Designing a minibinder against a DUF5666 domain-containing protein

The target is a DUF5666 domain-containing protein from Planctomycetota, and the sequence may represent just one of its domains.

Target sequence: MPRLRLPLMLLLVSLGGCAAQSPPNADLTLPGASVVTVDGWQLEARGEFLDPERVQVRIDLVIRKVGDPSRVIASPTMTTIVGEDSVIESAGNGNDVTCSVSTVRKGSGVQVTVTSVITRDGRAVSRPSLRFNLD

The site consists mostly of beta strands, centred on target residues V72 to A91, with a few loop residues nearby. It mixes hydrophobic side chains with small polar and acidic ones.

The starting binder has 63 residues: MFEIEYDYDPDRPEREIEERVTGDDGREYTFRLRYRSKSGSSSRRRSGYRFTVRLPLFPWDDD

The predicted pose of the binder on its target:
């Protein structure tokens, strides 16, 4: 089993998407990445530390509409400080994607929680969310 | 793809940034960033902070 020491390459898509009422939709501890599909919309998130003190993290998000082929709707990237919350919104052509990112120190690592709302014509059509750990 | 970079200011409890960007399809998209520092006293300071937004700006077409 290959173990990649490059967190950038540890984007594992092994998560069976599960729509849940309570955030996050998937509460799995994965090395640096997670993905979930809810109602035909996929949220993928990756994270990595940018500094040796593990104070800064980079979070890469990808929102896709599942289809043939699937289409990337937005792929925000953010650099933030552990313990701060951020909300990113992208709107256009009557559609809106909002992502909320929270980071919390958990032991020597960081737990990242991402919640999202995909809105079409003023109505939420999907709320994918996920949680993963960075070590 | 567009990259937009902002510096964080953790001493402000709440900030909104709004940008209009033109996608590769020629359409305009509105990007909004809202961030909020947690009320804890462990706010980190600016230097070394970056907020980068990459906007692939694919059209959101109805199938």
């Amino acid at each position: 089993m290959p173990r990649l020491r490059l967190p950038l390459m540890l984007l594992l898509v092994s998560l069976g998407g599960c729509a849940a009422q309570s955030p996050p939709n998937a509460d799995l501890t994965l090395p640096g990445a997670s993905v979930v599909t809810v109602d035909g919309w996929q949220l993928e998130a990756r994270g990595e530390f940018l500094d040796p003190e593990r104070v800064q993290v980079r979070i890469d998000l990808v929102i896709r509409k599942v289809g043939d082929p699937s289409r990337v709707i937005a792929s925000p990237t953010m650099t933030t400080i552990v313990g701060e919350d951020s909300v990113i919104e992208s709107a256009g052509n009557g559609n809106d994607v909002t992502c909320s990112v929270s980071t919390v120190r958990k032991g020597s690592g960081v737990q990242v929680t991402v919640t999202s709302v995909i809105t079409r014509d003023g109505r939420a059509v999907s709320r994918p969310s996920l949680r993963f750990n960075l070590d | 793809m567009f990259e937009i970079e902002y510096d964080y200011d953790p001493d402000r409890p709440e900030r909104e940034i709004e940008e209009r960007v033109t996608g590769d399809d020629g359409r305009e998209y509105t990007f909004r960033l809202r961030y909020r520092s947690k009320s804890g006293s462990s706010s980190r300071r600016r230097s070394g902070y970056r907020f980068t937004v990459r906007l692939p700006l694919f059209p959101w077409d109805d199938d």

All structures and binding effects here are computed, and none has been measured. Each round makes substitutions in the binder and compares the variant with the parent, the best design so far.

Round 1. Given R50V, the variant is expected to bind about as well as the parent. A long, positive side chain on binder strand 4 becomes short and hydrophobic. Neither design has a reliable placement on the target, so there are no contacts to compare, and the starting design remains the parent.

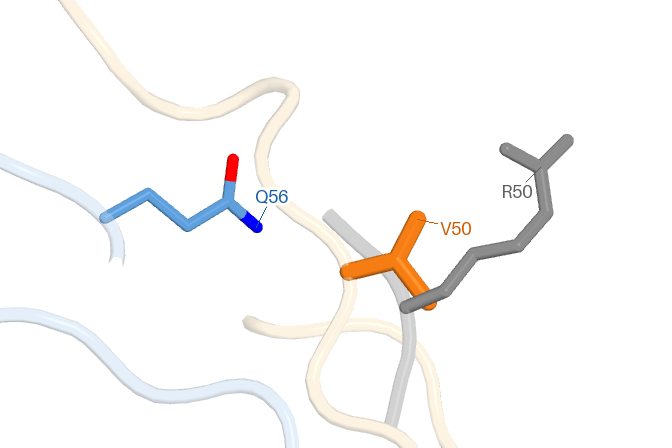
R50V near target Q56, with the old binder laid onto the new pose; in all close-ups the old side chain is gray, the new one orange and target residues blue. Throughout, dashed lines are the polar contacts of just the one model drawn; the text counts only contacts that most of the models share.

Round 2. For R27A+S37Y+R50S+P59E, predicted affinity shows no real departure from the parent. The set removes arginines from strands 3 and 4, adds a ring to strand 3 and puts an acid in a loop. The binder's position is still uncertain, and nothing is kept.

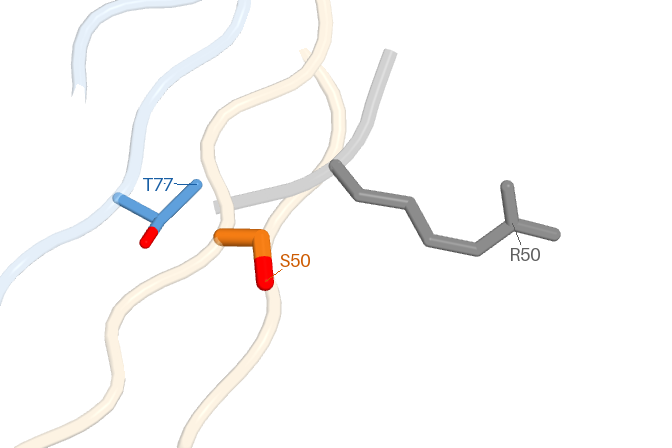
R50S near target T77, with the old binder laid onto the new pose.

Round 3. L33A+G48P+W60F leaves the modelled binder about as sticky as before. Side chains shrink on strand 3 and in the tail, while proline should stiffen the loop before strand 4. No dependable pose emerges, so the parent stays.

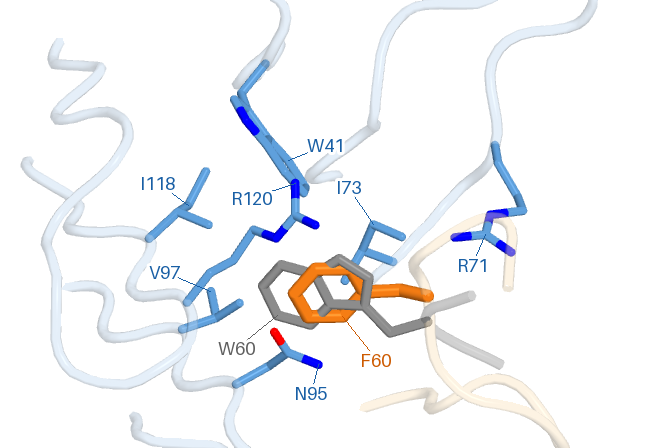
W60F with target W41, I73, N95, V97, I118 and R120.

Round 4. With R36W+Y49W+W60Q+D62K, the variant is expected to equal the parent. Tryptophan enters strand 3 and the loop before strand 4, while the tail loses its tryptophan and has a charge reversed. The variant is set aside. Without a trustworthy pose, such a tie says little about what these positions need.

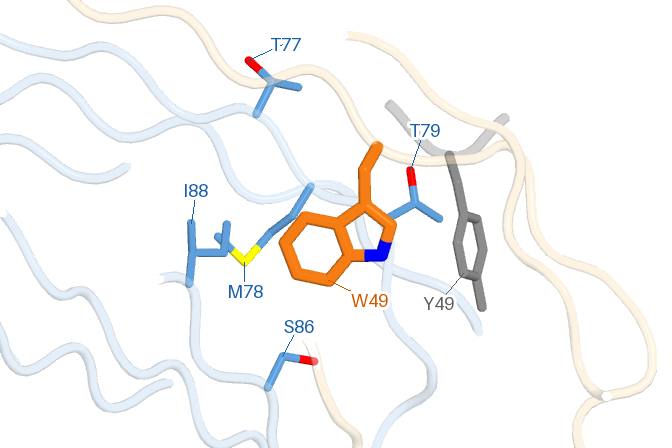
Y49W near target T77, M78, T79, S86 and I88, with the old binder laid onto the new pose.

Round 5. G23D+F51N+L55F+F58Y brings a large improvement in predicted affinity, and the variant becomes the parent. There is now a defined interface. On binder strand 4, N51 hydrogen-bonds to target Q56 and T79, and F55 rests against target A74, P76, I88, S90 and V97. Binder Y58 lies along target V72, I73 and A74 and hydrogen-bonds to S75, while D23, on strand 2, makes no lasting contact. An amide among polar neighbours and a ring on a largely nonpolar patch both make chemical sense, but no single substitution can take the credit.

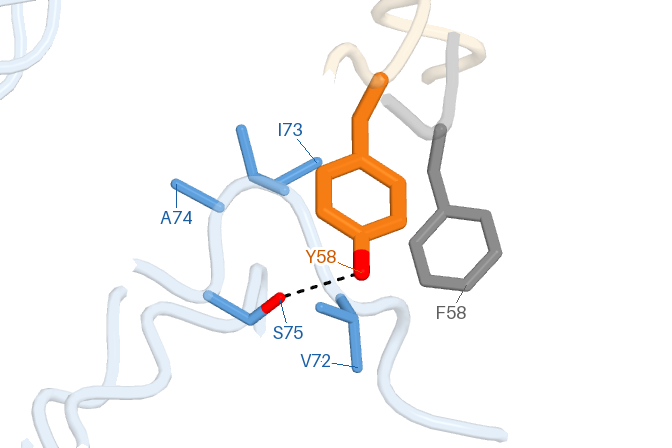
F58Y with target V72, I73, A74 and S75.

Round 6. N51V+P56Y+Y58F makes the binder less sticky in the model and is dropped. All lie on strand 4. Valine cannot replace the hydrogen bonds of binder N51 to target Q56 and T79. Binder Y56 only grazes target S75, where proline packed. Binder F58 keeps target V72 and I73 and reaches N25 and L28, but loses the bond to S75, and binder W60 leaves target V97. The lost hydrogen bonds are a plausible cause.

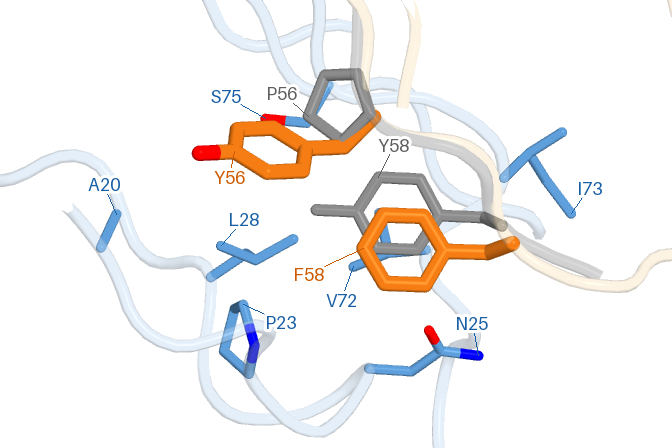
Y58F and P56Y with target N25, L28, V72, I73 and S75, the old binder laid onto the new pose.

Round 7. Given R34K, binding is expected to match that of the parent, which stays. This strand 3 residue forms a backbone-to-backbone hydrogen bond with target V87 before and after. Such pairing uses main-chain atoms, which probably explains why exchanging one positive side chain for another matters little.

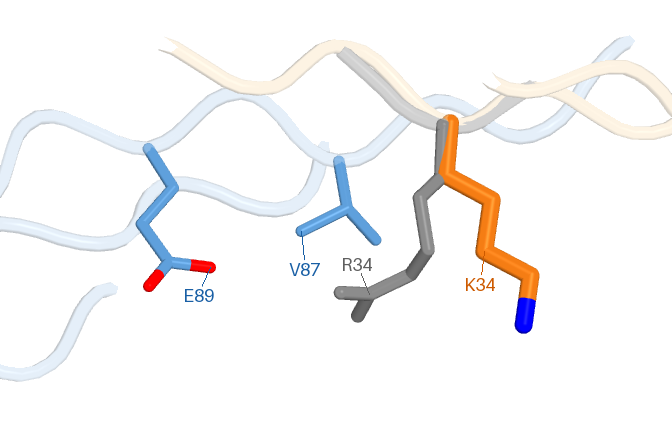
R34K with target V87 and E89.

Round 8. For T30V+N51P+W60L, predicted affinity declines steeply, and the parent stands. Binder V30 preserves the strand 3 backbone bond to target A91. Proline, which suits strands poorly, removes the hydrogen bonds from binder position 51 to target Q56 and T79. In the tail, W60 contacts target W41, I73, N95, V97, I118 and R120, whereas the smaller leucine reaches only I73 and N95. Binder Y49, R50 and F55 also lose contacts. Either the proline or the leucine could account for much of the loss.

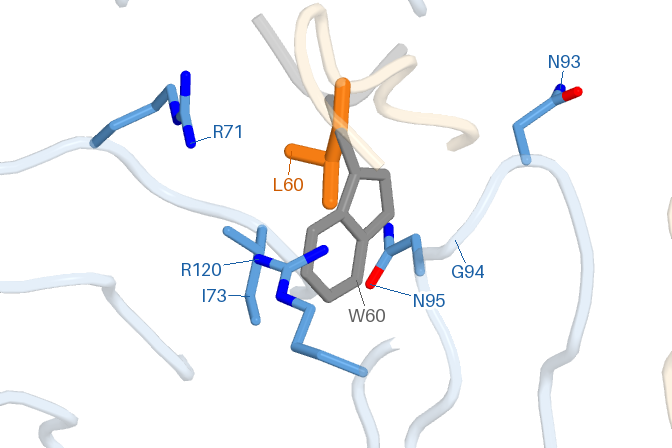
W60L with target R71, I73, N95 and R120, the old binder laid onto the new pose.

Round 9. R27Y+R34I+Y58Q renders the modelled binder neither more nor less sticky, and is not kept. On strand 3, Y27 settles against target N93, which arginine only brushed, and I34 retains the backbone bond to target V87. Binder Q58 holds target I73 but gives up V72, A74 and the bond to S75, while binder F55 loses target V97. Either the ring at position 58 is dispensable, or gains elsewhere offset its loss.

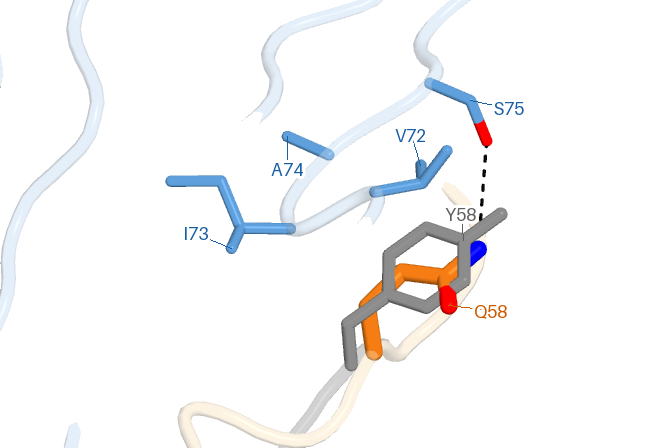
Y58Q with target V72, I73, A74 and S75.

Round 10. With R36K, the variant is expected to bind on a par with the parent, which is retained. The positive charge is conserved, as is the backbone pairing of this strand 3 residue with target D85. Binder W60 loses touch with target R120 at no evident cost.

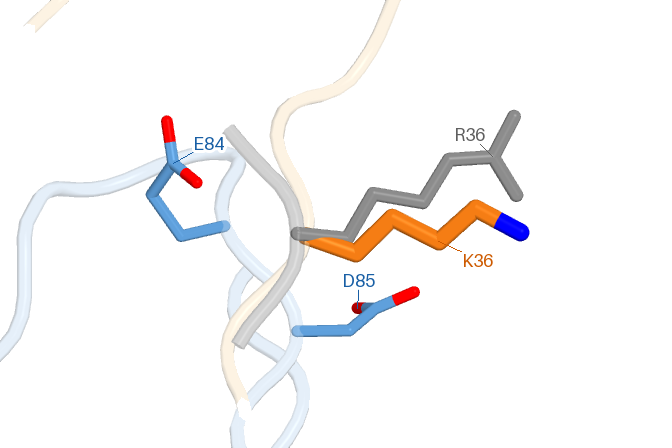
R36K with target E84 and D85.

Round 11. Y8W produces no clear change in predicted affinity and is set aside. On binder strand 1, tryptophan keeps tyrosine's contact with target I81 and adds packing and a hydrogen bond to E84. Meanwhile, binder W60 loses target V97. A richer set of local contacts need not improve the whole design.

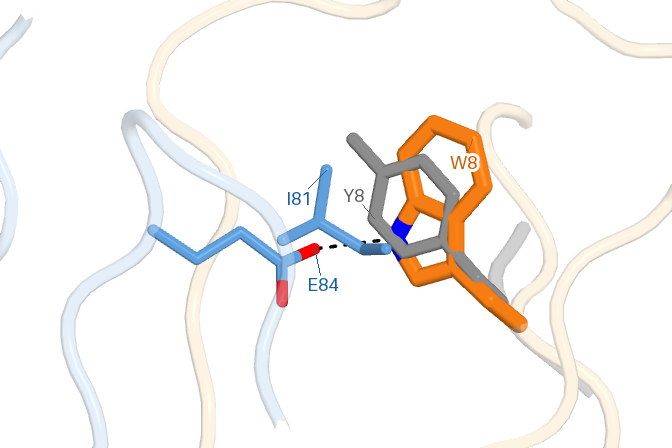
Y8W with target I81 and E84.

Round 12. L33F makes the binder stickier in the model and is carried forward. On strand 3, leucine packs against target I88, yet phenylalanine only skims S86, V87 and I88. Elsewhere, binder Y49 gains contact with target D51. The local contacts do not explain the improvement, though the larger ring may alter how the binder sits.

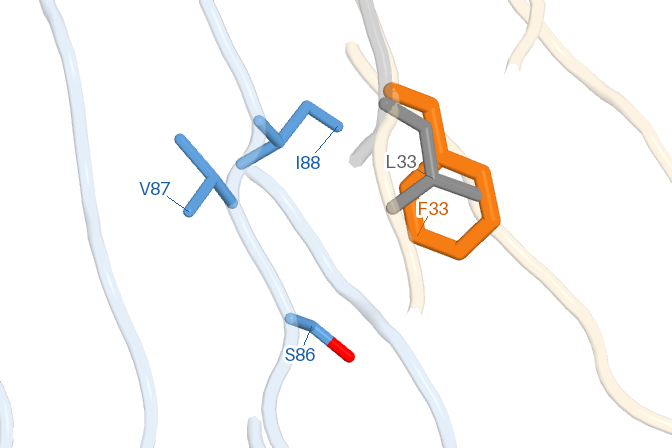
L33F with target S86, V87 and I88.

Round 13. Given P10A+K38R+P56R, the variant is expected to surpass the parent, and it takes its place. Binder A10, in a loop, meets target I81, where proline had no steady contact. Binder R38, also in a loop, keeps lysine's packing on target G83 and salt bridge to D85, adding contact with D85 and hydrogen bonds to the backbones of G83 and T103. On strand 4, R56 pairs backbones with target S75, which proline only grazed; unlike proline, arginine has a backbone NH to donate. Binder E28 and Y29 gain contacts along target A91 to N93, while Y8 and F31 lose some. Extended backbone pairing may drive the gain, but the substitutions are not tested separately.

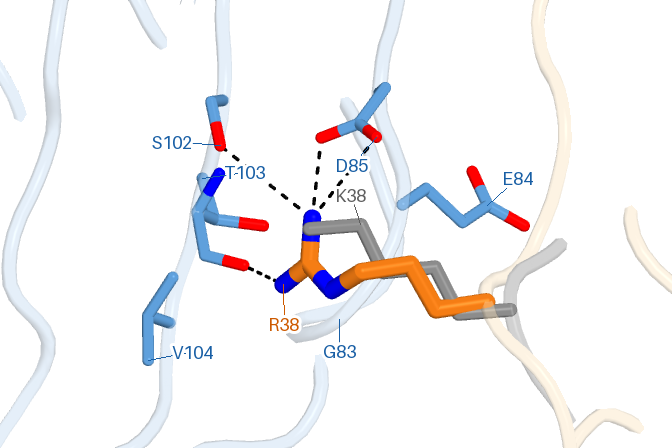
K38R with target G83, E84, D85, S102, T103 and V104.

Round 14. For R20T+Y35R+T52S, predicted affinity falls sharply, and the set is discarded. Binder position 20, on strand 2, has no steady contact either way, and S52, on strand 4, preserves the backbone bonds to target T79. The clearest change is on strand 3, where Y35 lies against target E84 and S86 but arginine makes only glancing contact, despite the acids nearby. Lost ring packing is a likely cause, and gains that include a salt bridge from binder R36 to target D85 do not compensate.

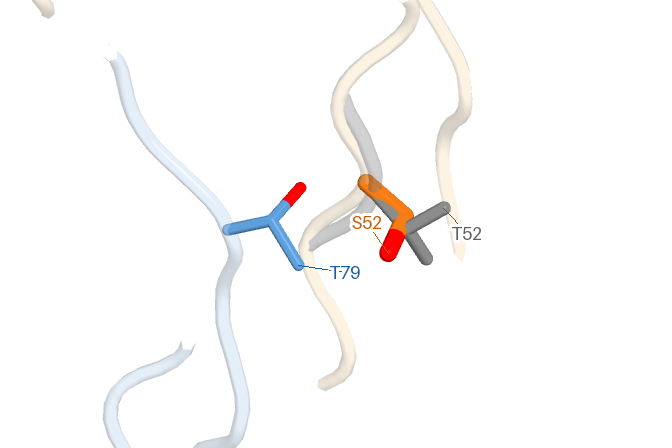
T52S with target T79, the old binder laid onto the new pose.

Round 15. L57M leaves the modelled binder about equally sticky, so the parent is unchanged. On strand 4, leucine lightly touches target I73, A74, S90 and V97, while the more flexible methionine packs against V97. Both are hydrophobic and similar in size, and either seems acceptable.

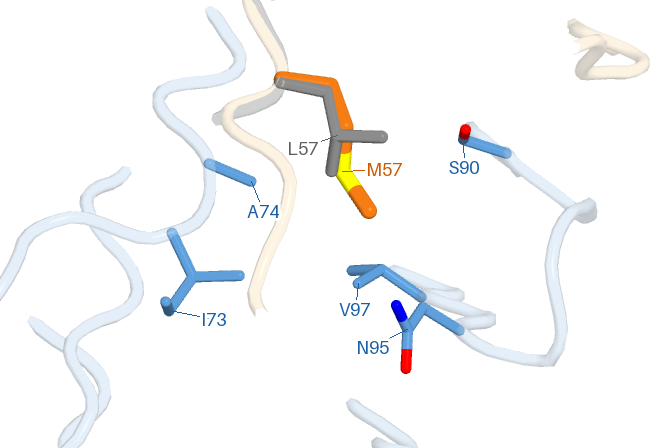
L57M with target I73, A74, S90, N95 and V97, the old binder laid onto the new pose.

Round 16. With Y35F, the variant is expected to fall far short of the parent and is dropped. Only a hydroxyl is removed, yet this strand 3 ring loses target E84, keeping S86. Binder E28, Y29 and F31 lose their contacts with target N93, A91 and I88, respectively, although F31 gains S90 and binder W60 gains target R120. Tyrosine's polar tip may suit the acidic surroundings and help seat the strand. That is an inference, since Y35 shows no steady hydrogen bond to the target.

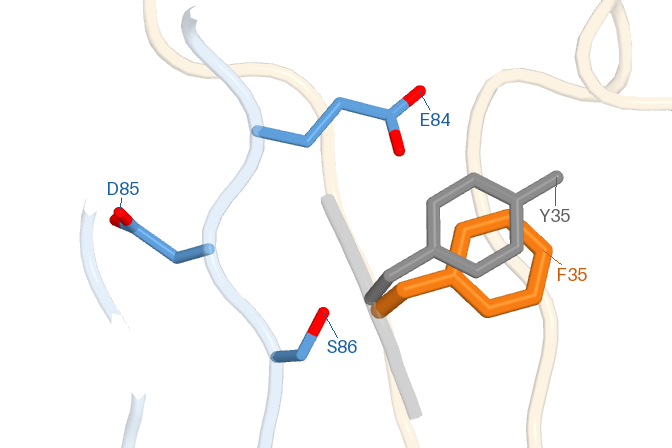
Y35F with target E84, D85 and S86.

Round 17. P13D+Y35A+T52S+F55L gives a decline in predicted affinity and is not kept. Binder loop position 13 stays clear of the target, and S52 retains its bonds to target T79. Alanine is too short to reproduce the packing of Y35, and binder L55 holds only target P76, losing A74, I88 and S90. Binder E28 and Y29 again lose contacts, while F33, L57 and W60 gain some. The missing rings probably matter, though the contacts do not explain why this decline is milder than that of Y35F alone.

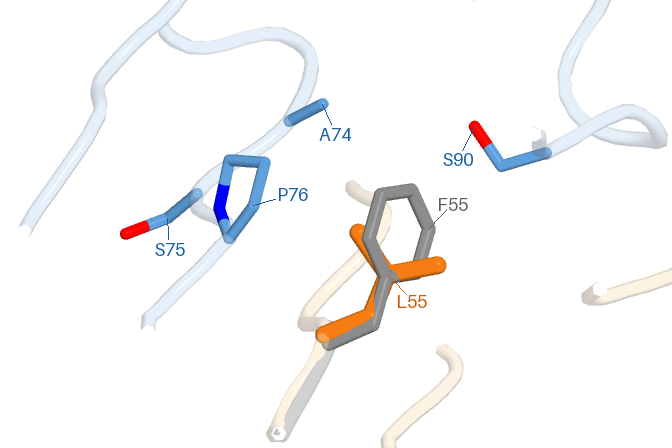
F55L with target A74, S75, P76 and S90, the old binder laid onto the new pose.

Round 18. F31R+Y35N+R54A+D62Q renders the binder far less sticky in the model, so the parent stays. On strand 3, R31 trades phenylalanine's hydrophobic contact with target I88 for S90, and N35 replaces ring packing with hydrogen bonds to target E84, S86 and the D85 backbone. Binder A54 keeps its backbone bond to target T77, and Q62 removes a like-charge approach to target D121. Binder A10, R27 and E28 lose contacts, while Y8 and F33 gain some. Added hydrogen bonds and relieved repulsion apparently cannot make up for the lost aromatic packing.

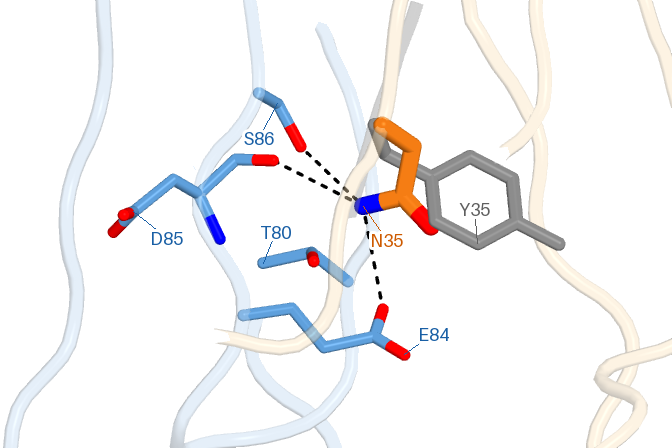
Y35N with target T80, E84, D85 and S86.

Round 19. Given F33M+Y49N+T52I, the variant is expected to bind far more weakly than the parent and is discarded. In this parent, binder F33 packs against target M78 and I88, whereas methionine keeps only I88. Binder Y49, in a loop, hydrogen-bonds to target D51 and covers D51, V55, Q56 and I81, while asparagine merely brushes Q56. Binder I52 retains the backbone bonds to target T79, but R38, R46 and N51 lose interactions with target G83, I81 and T79. Removing the rings plausibly loosens this region, though their separate effects are unknown.

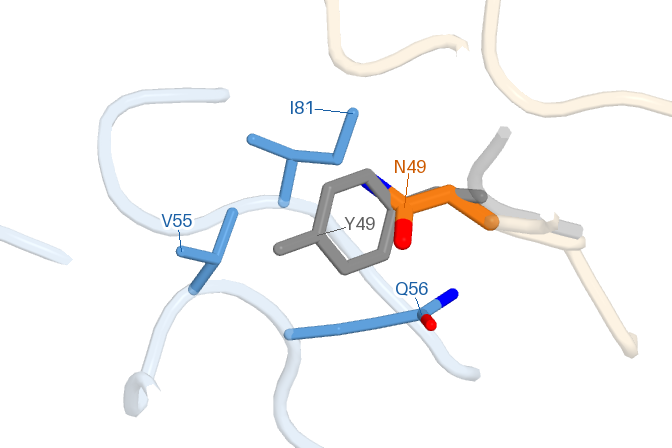
Y49N with target V55, Q56 and I81, the old binder laid onto the new pose.

The best design overall comes from round 13 and carries P10A+G23D+L33F+K38R+F51N+L55F+P56R+F58Y. It is predicted to bind far better than the starting design, with a confidently modelled interface.

Final sequence: MFEIEYDYDADRPEREIEERVTDDDGREYTFRFRYRSRSGSSSRRRSGYRNTVRFRLYPWDDD

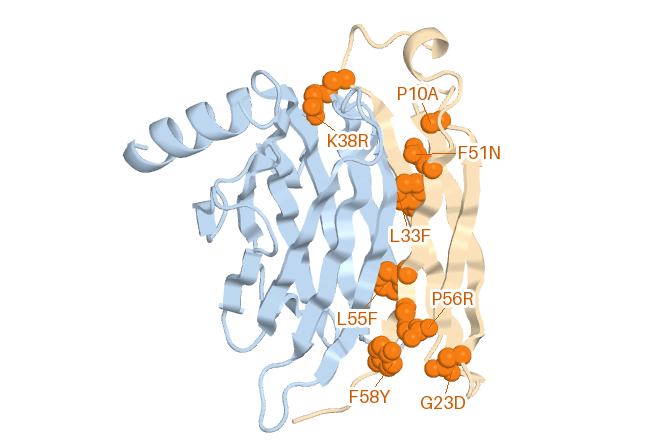
The whole final complex, with the target pale blue, the binder pale orange and side chains that differ from the start as orange spheres.

For this target, the predictions favor a binder that pairs strands with it. Binder positions 30, 32, 34, 36 and 38 bond to the target backbone from A91 to G83, and positions 52, 54, 56 and 58 do so from T79 to I73. Some of these accept other side chains, as 34 and 36 show. In the final model, arginines at binder positions 32, 34, 38 and 46 add salt bridges to target E89, D85 and E84.

The predictions also favor aromatic side chains alongside this pairing. The firmest evidence, from single substitutions, supports tyrosine at binder position 35, against target E84 and S86, and phenylalanine at 33, against M78 and I88. Combined substitutions suggest keeping binder F31 and F55 around target I88, Y49 over target D51 and V55, and W60 against target W41, I73, V97 and I118. They also point to a hydrogen-bonding side chain such as asparagine at binder position 51, facing target Q56 and T79.

The models argue against replacing binder Y35, even with phenylalanine, against shrinking the other rings just named, and against proline at strand positions 51 and 56. An extra contact is worth keeping only when predicted binding improves with it.